The target is a UPF0033 domain-containing protein from Gluconobacter.

Target sequence: MCVTENETFFIDITEKKCPMTTVYVRAKLDTMTSGQRLEVRLRGTETRKNVGASVKALGHAILADSPVTDSPDLYCLTVKHR

Starting binder: MNVILLEPRQRGHTVYFEFITEEGERFYAILDLKKDTLRVTYNGFAPEMIREMKRVLRAQAEFLDARAKANQ

A model of the two together, with the target as the first chain:
Amino acid sequence: MCVTENETFFIDITEKKCPMTTVYVRAKLDTMTSGQRLEVRLRGTETRKNVGASVKALGHAILADSPVTDSPDLYCLTVKHR
Amino acid sequence: MNVILLEPRQRGHTVYFEFITEEGERFYAILDLKKDTLRVTYNGFAPEMIREMKRVLRAQAEFLDARAKANQ
């Protein structure tokens, strides 16, 4: 069954510590299908870099990567499932 | 610690999760589905993190198995 509109999912890992950050994001992505998007809220530049590298290494695309307005240590990554 | 988690591999009741650090070092989380135990080949993780990791990785393994069977 094909749906013409891709769904967007969300996960908040701001309270998680490496490597659990990567583990949670990967587990969520594994429940998704090609073209679906995952918005990932995370804390800290180390996690931002690590999660970004991990999803790209798996073949997913990073569509957006930006700080959260008025929350100086929070970031939102938008990942498109391969 | 920056890591990449590779595609899990299952052999019998054992699931292998491979992690690669930014420096290129590798370690494994080895989940025994029958005994419900997780062994991690990296010694720097606290026991509570190991327990959390087992919970999440077991759920992931069970989901992937169910999906594979459903897809034939």
């Amino acid at each position: 069954m094909c749906v013409t509109e891709n769904e967007t999912f969300f996960i908040d890992i701001t309270e998680k510590k490496c490597p659990m950050t990567t583990v949670y994001v990967r587990a969520k992505l594994d429940t998704m299908t090609s073209g679906q998007r995952l918005e990932v809220r995370l804390r800290g530049t180390e996690t931002r870099k690590n999660v970004g590298a991990s999803v790209k290494a798996l073949g997913h695309a990073i569509l957006a990567d930006s700080p959260v307005t008025d929350s100086p240590d929070l970031y939102c990554l938008t990942v498109k499932h391969r | 610690m920056n890591v990449i988690l590779l595609e899990p591999r299952q052999r019998g009741h054992t699931v292998y999760f491979e992690f690669i650090t930014e420096e290129g070092e590798r370690f494994y989380a080895i989940l025994d589905l029958k005994k419900d135990t997780l062994r991690v080949t990296y010694n720097g993780f606290a026991p509570e993190m190991i327990r959390e990791m087992k919970r999440v990785l077991r759920a992931q393994a069970e989901f992937l198995d169910a999906r594979a069977k459903a897809n034939q």

All structures and effects on binding described here are predicted by computation, and none has been measured.

The first step swaps F19→M in the starting binder, the initial reference, and the design ranks lower. From the third strand, F19 rests against target V23. Methionine makes no lasting contact, and binder V3 loses a backbone hydrogen bond to target N50. The rigid ring probably fills this space better than a flexible chain, and F19 stays.

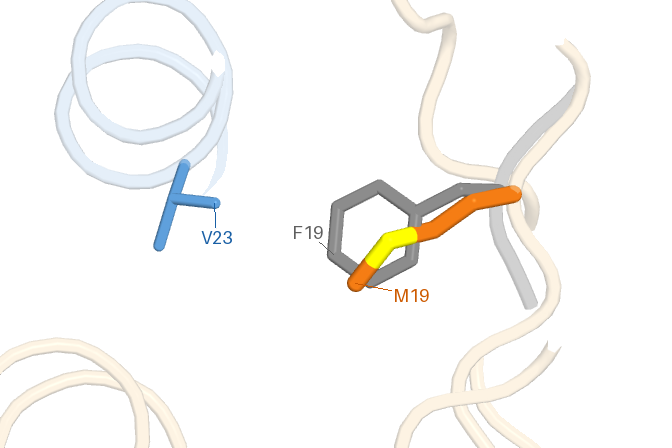
F19→M beside target V23, with the old side chain gray, the new one orange and the target residue blue. Each close-up shows one of several predicted models, with close polar atoms joined by dashes; a bond that most other predictions lack is treated as absent in the text.

Q60→W, in the binder's helix, gives a better predicted binder. Glutamine touches target A27 and hydrogen-bonds to target D30. Tryptophan does both and also lies against target R26 and D30, suggesting that its broad ring adds packing while preserving a hydrogen-bond donor. Although binder I4, L6 and L57 lose contacts, this becomes the reference.

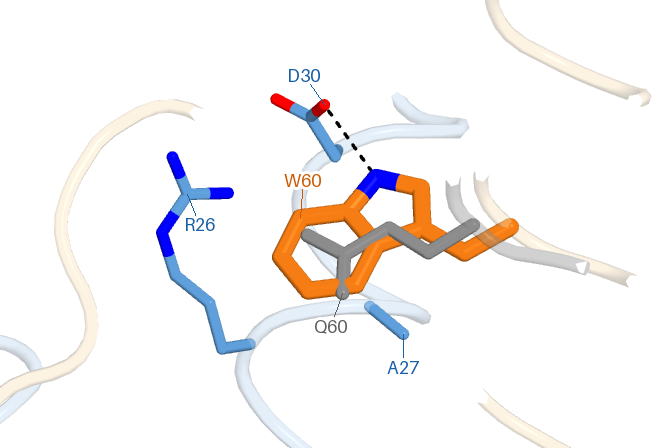
Q60→W with target R26, A27 and D30.

Together, V3→T, P8→Q and R67→F rank far lower. Binder V3 sits against target P19 and T22, whereas the more polar threonine meets target C18. F67 cannot make arginine's hydrogen bond to the target D30 backbone, Q8 loses a faint touch on target R26, and binder E7's salt bridge to that arginine disappears. No single swap can be blamed.

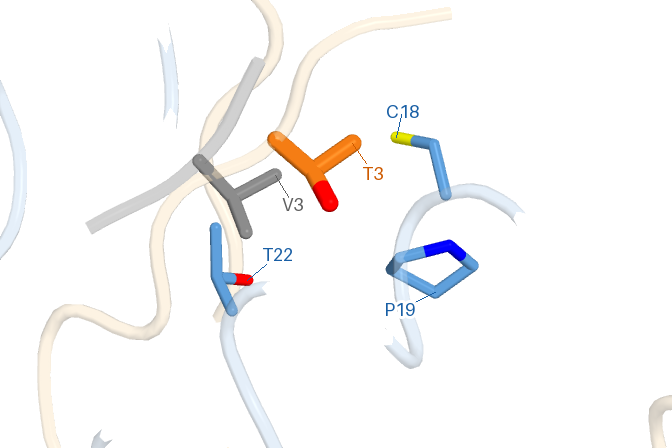
V3→T with target C18, P19 and T22.

E7→F with L57→S is expected to hurt badly. In the reference, E7 pairs with target R26 and L57 grazes target V23. The variant cannot be placed reliably on the target, so there are no new contacts to explain the drop.

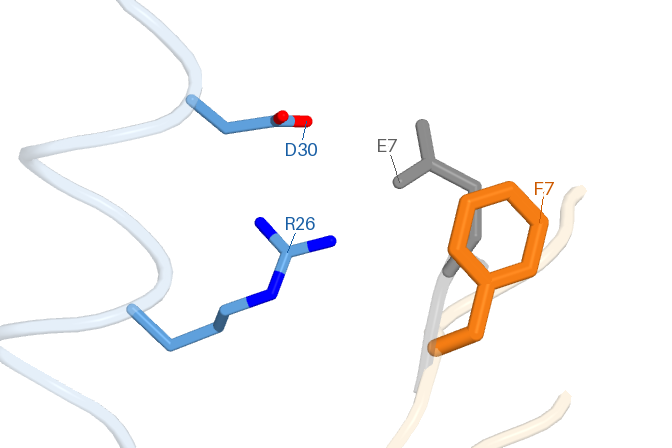
E7→F laid onto the reference pose, with target R26 and D30.

The loop swap F45→V makes a much poorer predicted binder. F45 lies against target P19, but valine loses that contact, as does binder M49. Aromatic rings pack well on proline, and valine is probably too short to substitute.

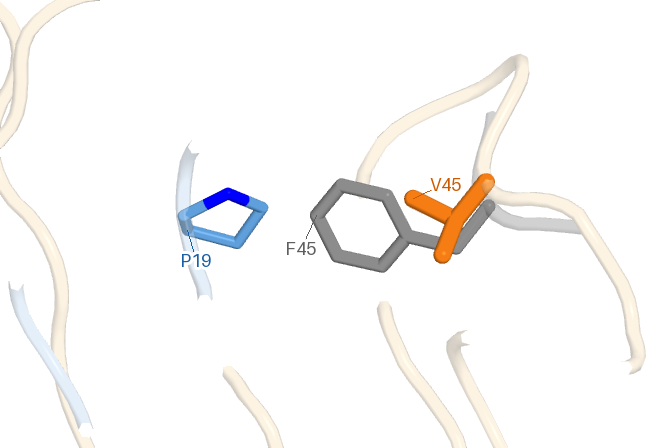
F45→V beside target P19.

Combining F45→M, M53→R and R67→G sends the design far down the ranking. The original residues meet target P19, M20 and D30, respectively, and the variant has no dependable placement. A charge beside nonpolar target M20 may be costly, as may glycine in the binder's helix.

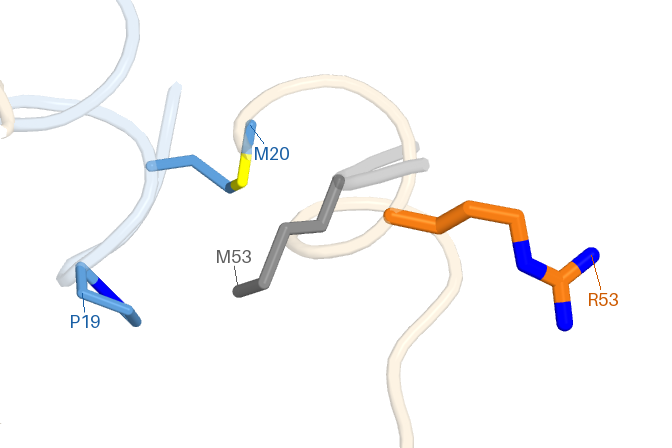
M53→R laid onto the reference pose, with target P19 and M20.

With M1→L, V3→S and W60→S, predicted binding is much poorer. S3 loses target P19 and T22, and S60 retains only target A27. The binder shifts, and position 1 moves from around target P19 to target A57. Small polar side chains plausibly leave two anchoring sites underfilled.

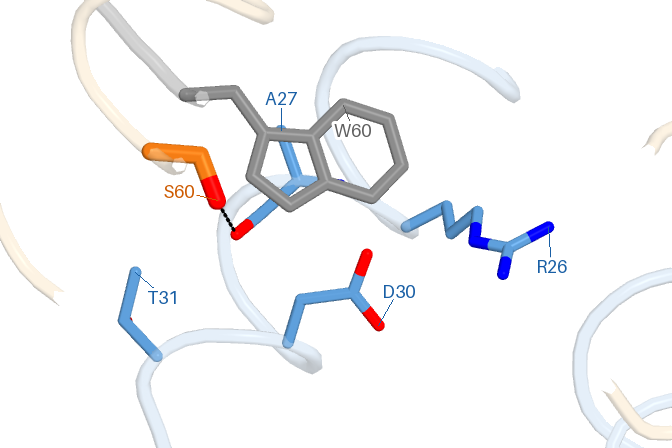
W60→S with target R26, A27, D30 and T31.

In the first strand, I4→R and L5→Q rank far lower. R4 loses isoleucine's light contact with target S54 and A57. Q5 keeps the backbone hydrogen bond to target R26 but gives up leucine's packing against target V23 and R26, while binder V3 leaves target T22. This strand seems to need nonpolar side chains as well as backbone bonding.

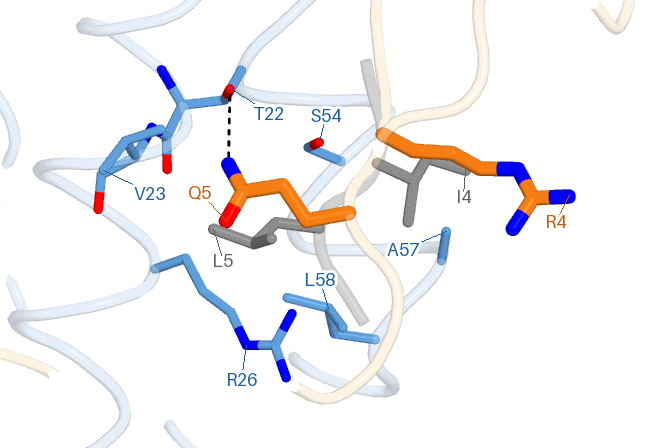
I4→R and L5→Q with target T22, V23, R26, S54, A57 and L58.

The step with N2→H, E7→P and Y28→W leaves the ranking about level. H2 keeps target N50 and adds target E46, P7 gives up the salt bridge to target R26, and position 28 stays off the interface. Gains and losses may cancel, or each may be small. The reference remains the Q60→W design.

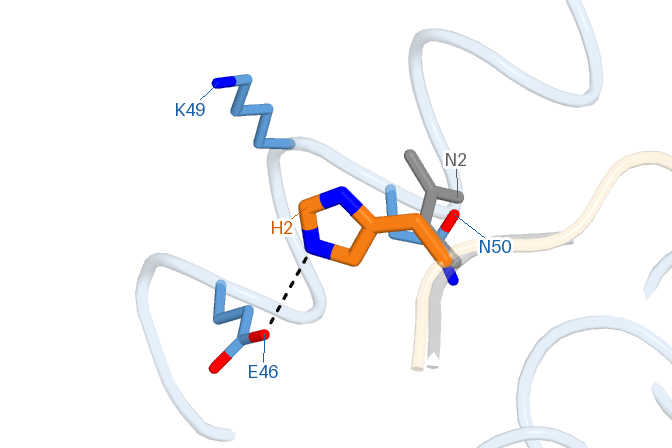
N2→H with target E46, K49 and N50.

E7→P, Q10→R and W60→R are expected to hurt greatly. R60 forms a salt bridge with target D30, but replaces tryptophan's packing against target R26 with a nearby like charge. Position 10 has no stable target contact, and P7 appears tolerated in the previous step, so suspicion falls mainly on R60.

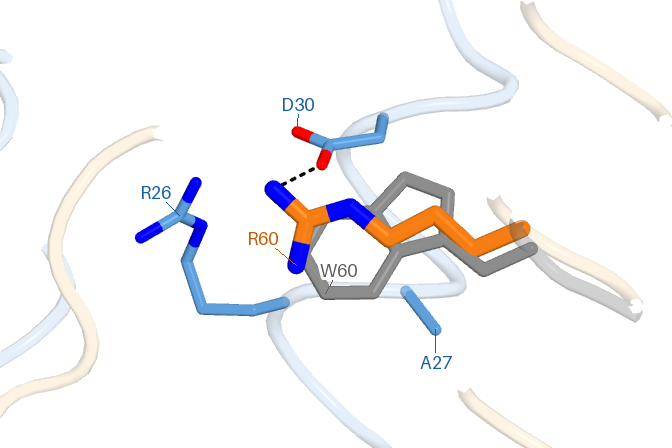
W60→R with target R26, A27 and D30.

The loop swap L6→I ranks lower. Both side chains only brush target R26, and binder M1 gains a contact with target C18. The contacts do not explain this result.

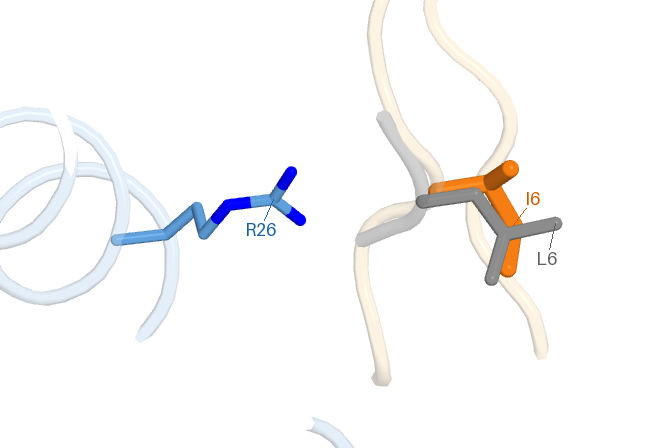
L6→I beside target R26.

N2→F, L5→E and F45→I yield a far poorer predicted binder. Position 2 trades target N50 for C18, E5 keeps only the backbone bond to target R26, and I45 loses target P19. Binder V3 also leaves target P19 and T22. The lost nonpolar packing echoes the earlier swaps at binder positions 5 and 45.

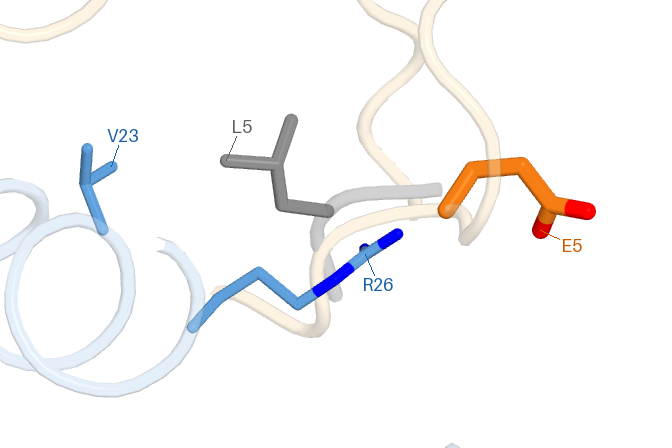
L5→E with target V23 and R26.

Pairing L6→Q with P8→W lowers the ranking sharply. Both loop positions lose their slight contact with target R26, binder E7 loses its salt bridge, and binder V3 loses target T22. The original residues may matter by shaping the loop, since they touch so little themselves.

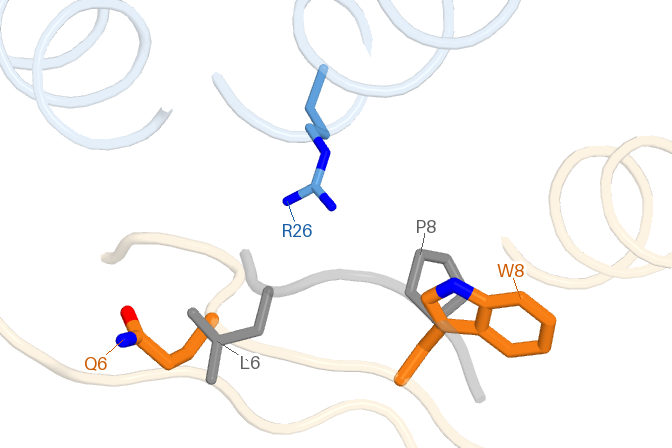
L6→Q and P8→W beside target R26.

E7→P with R55→E is expected to help. Proline gives up the salt bridge to target R26, but removes a negative charge near target D30 and lightly touches target L58. E55 drops a marginal contact with target Y24, and binder M49 gains target M20. Relief of charge repulsion may contribute, though neither swap is tested alone. Both enter the reference.

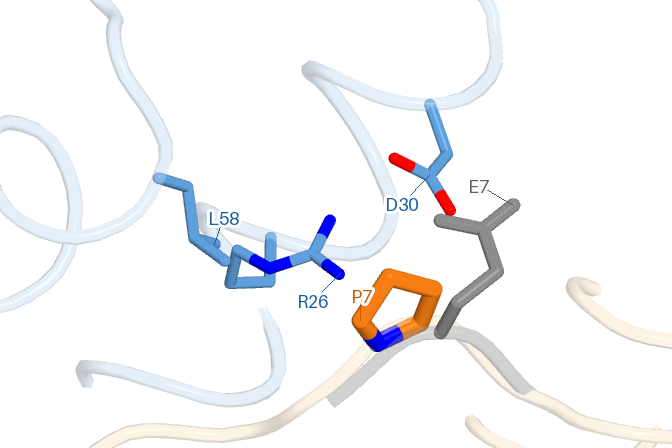
E7→P with target R26, D30 and L58.

Against this reference, I4→T, F45→I and L57→S rank far lower. The swaps remove the ring on target P19 and add polarity near target A57 and V23. Reduced nonpolar packing is a plausible cause, but the variant's placement is too uncertain to show it.

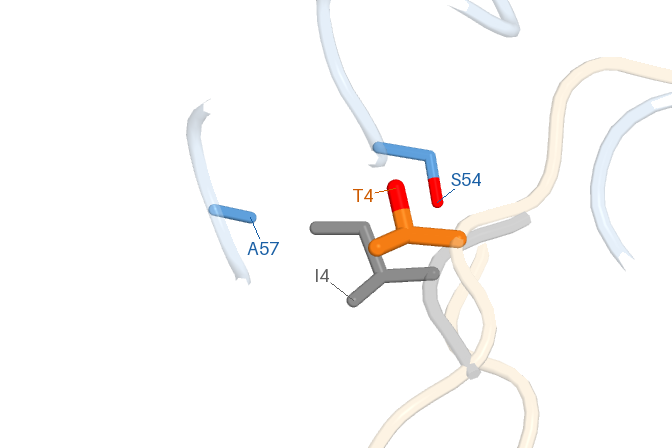
I4→T with target S54 and A57.

N2→H, I4→L and V15→F produce a better predicted binder. H2 still meets target N50, L4 still skims target S54 and A57, and position 15 stays off the interface, while binder M49 loses target M20. These contacts leave the gain unexplained. All three swaps join the reference.

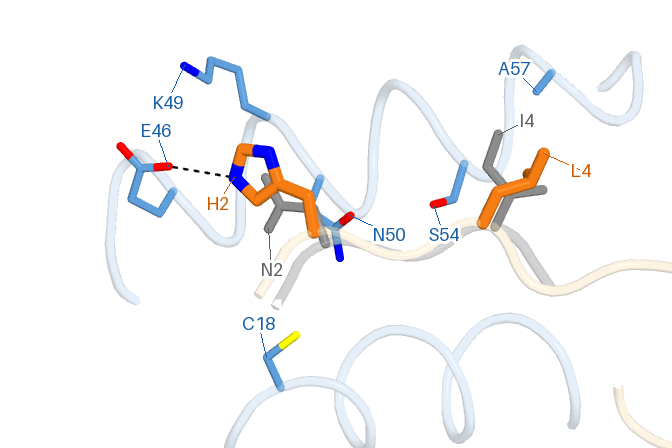
N2→H and I4→L with target C18, E46, K49, N50, S54 and A57.

K35→T makes essentially no difference to the ranking. Neither residue engages the target from this loop, and the reference keeps K35.

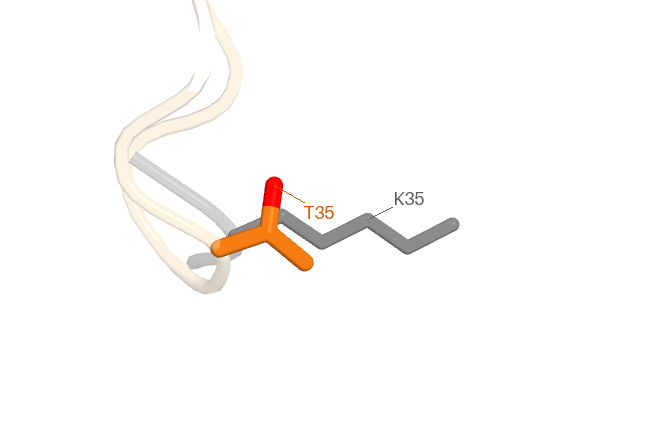
K35→T, with no target residue near enough to draw.

With L5→E, L6→I and A46→E, the design ranks lower. Position 5 leaves target V23 and R26 for target A57 and L58, while binder H2 and V3 lose their packing. I6 still grazes target R26, and position 46 stays out of contact. A charge at position 5 may displace the strand, although L6→I also ranks lower by itself.

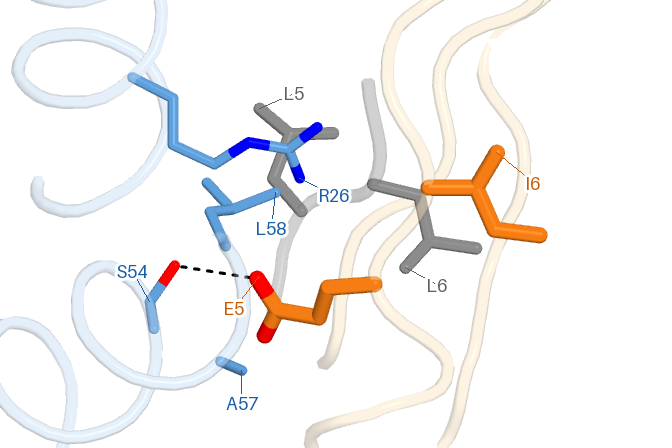
L5→E and L6→I with target R26, S54, A57 and L58, the old binder laid onto the new pose.

The best design overall carries N2→H, I4→L, E7→P, V15→F, R55→E and Q60→W. It ranks far higher than the start, and its interface is confidently predicted.

Final binder: MHVLLLPPRQRGHTFYFEFITEEGERFYAILDLKKDTLRVTYNGFAPEMIREMKEVLRAWAEFLDARAKANQ

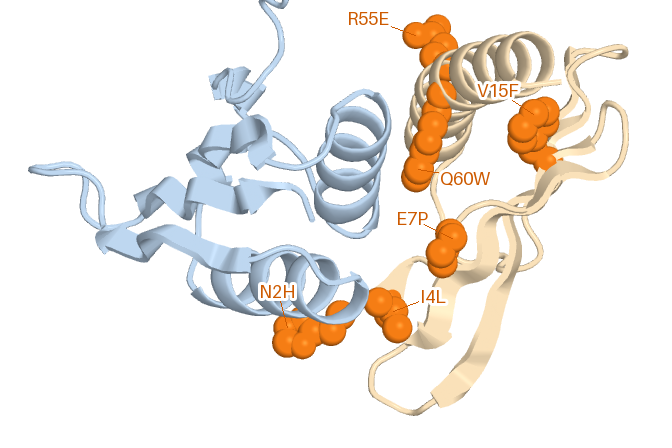
The whole final complex, with the target pale blue, the binder pale orange and side chains that differ from the start as orange spheres.

The predictions favor a binder that covers target P19, M20 and V23 with nonpolar side chains: V3 and L5 on the first strand, aromatic rings at 19 and 45, and M49, M53 and V56 on the helix. Backbone hydrogen bonds tie that strand to target R26, N50 and S54. At binder position 60 they favor tryptophan, which spans target R26, A27 and D30 and is the only gain traced to a single swap. Polar contacts flank this patch, with binder E52 meeting target K16 and Y24, and binder R67 bonding to the target D30 backbone, though neither is tested alone. The salt bridge from binder position 7 appears dispensable when proline takes its place.

The predictions disfavor replacing the binder's rings at 19 and 45 with smaller side chains, or changing L6. On the less direct evidence of combined swaps, they also disfavor polar or charged residues at binder positions 3, 4, 5, 53 and 57, and serine or arginine at 60.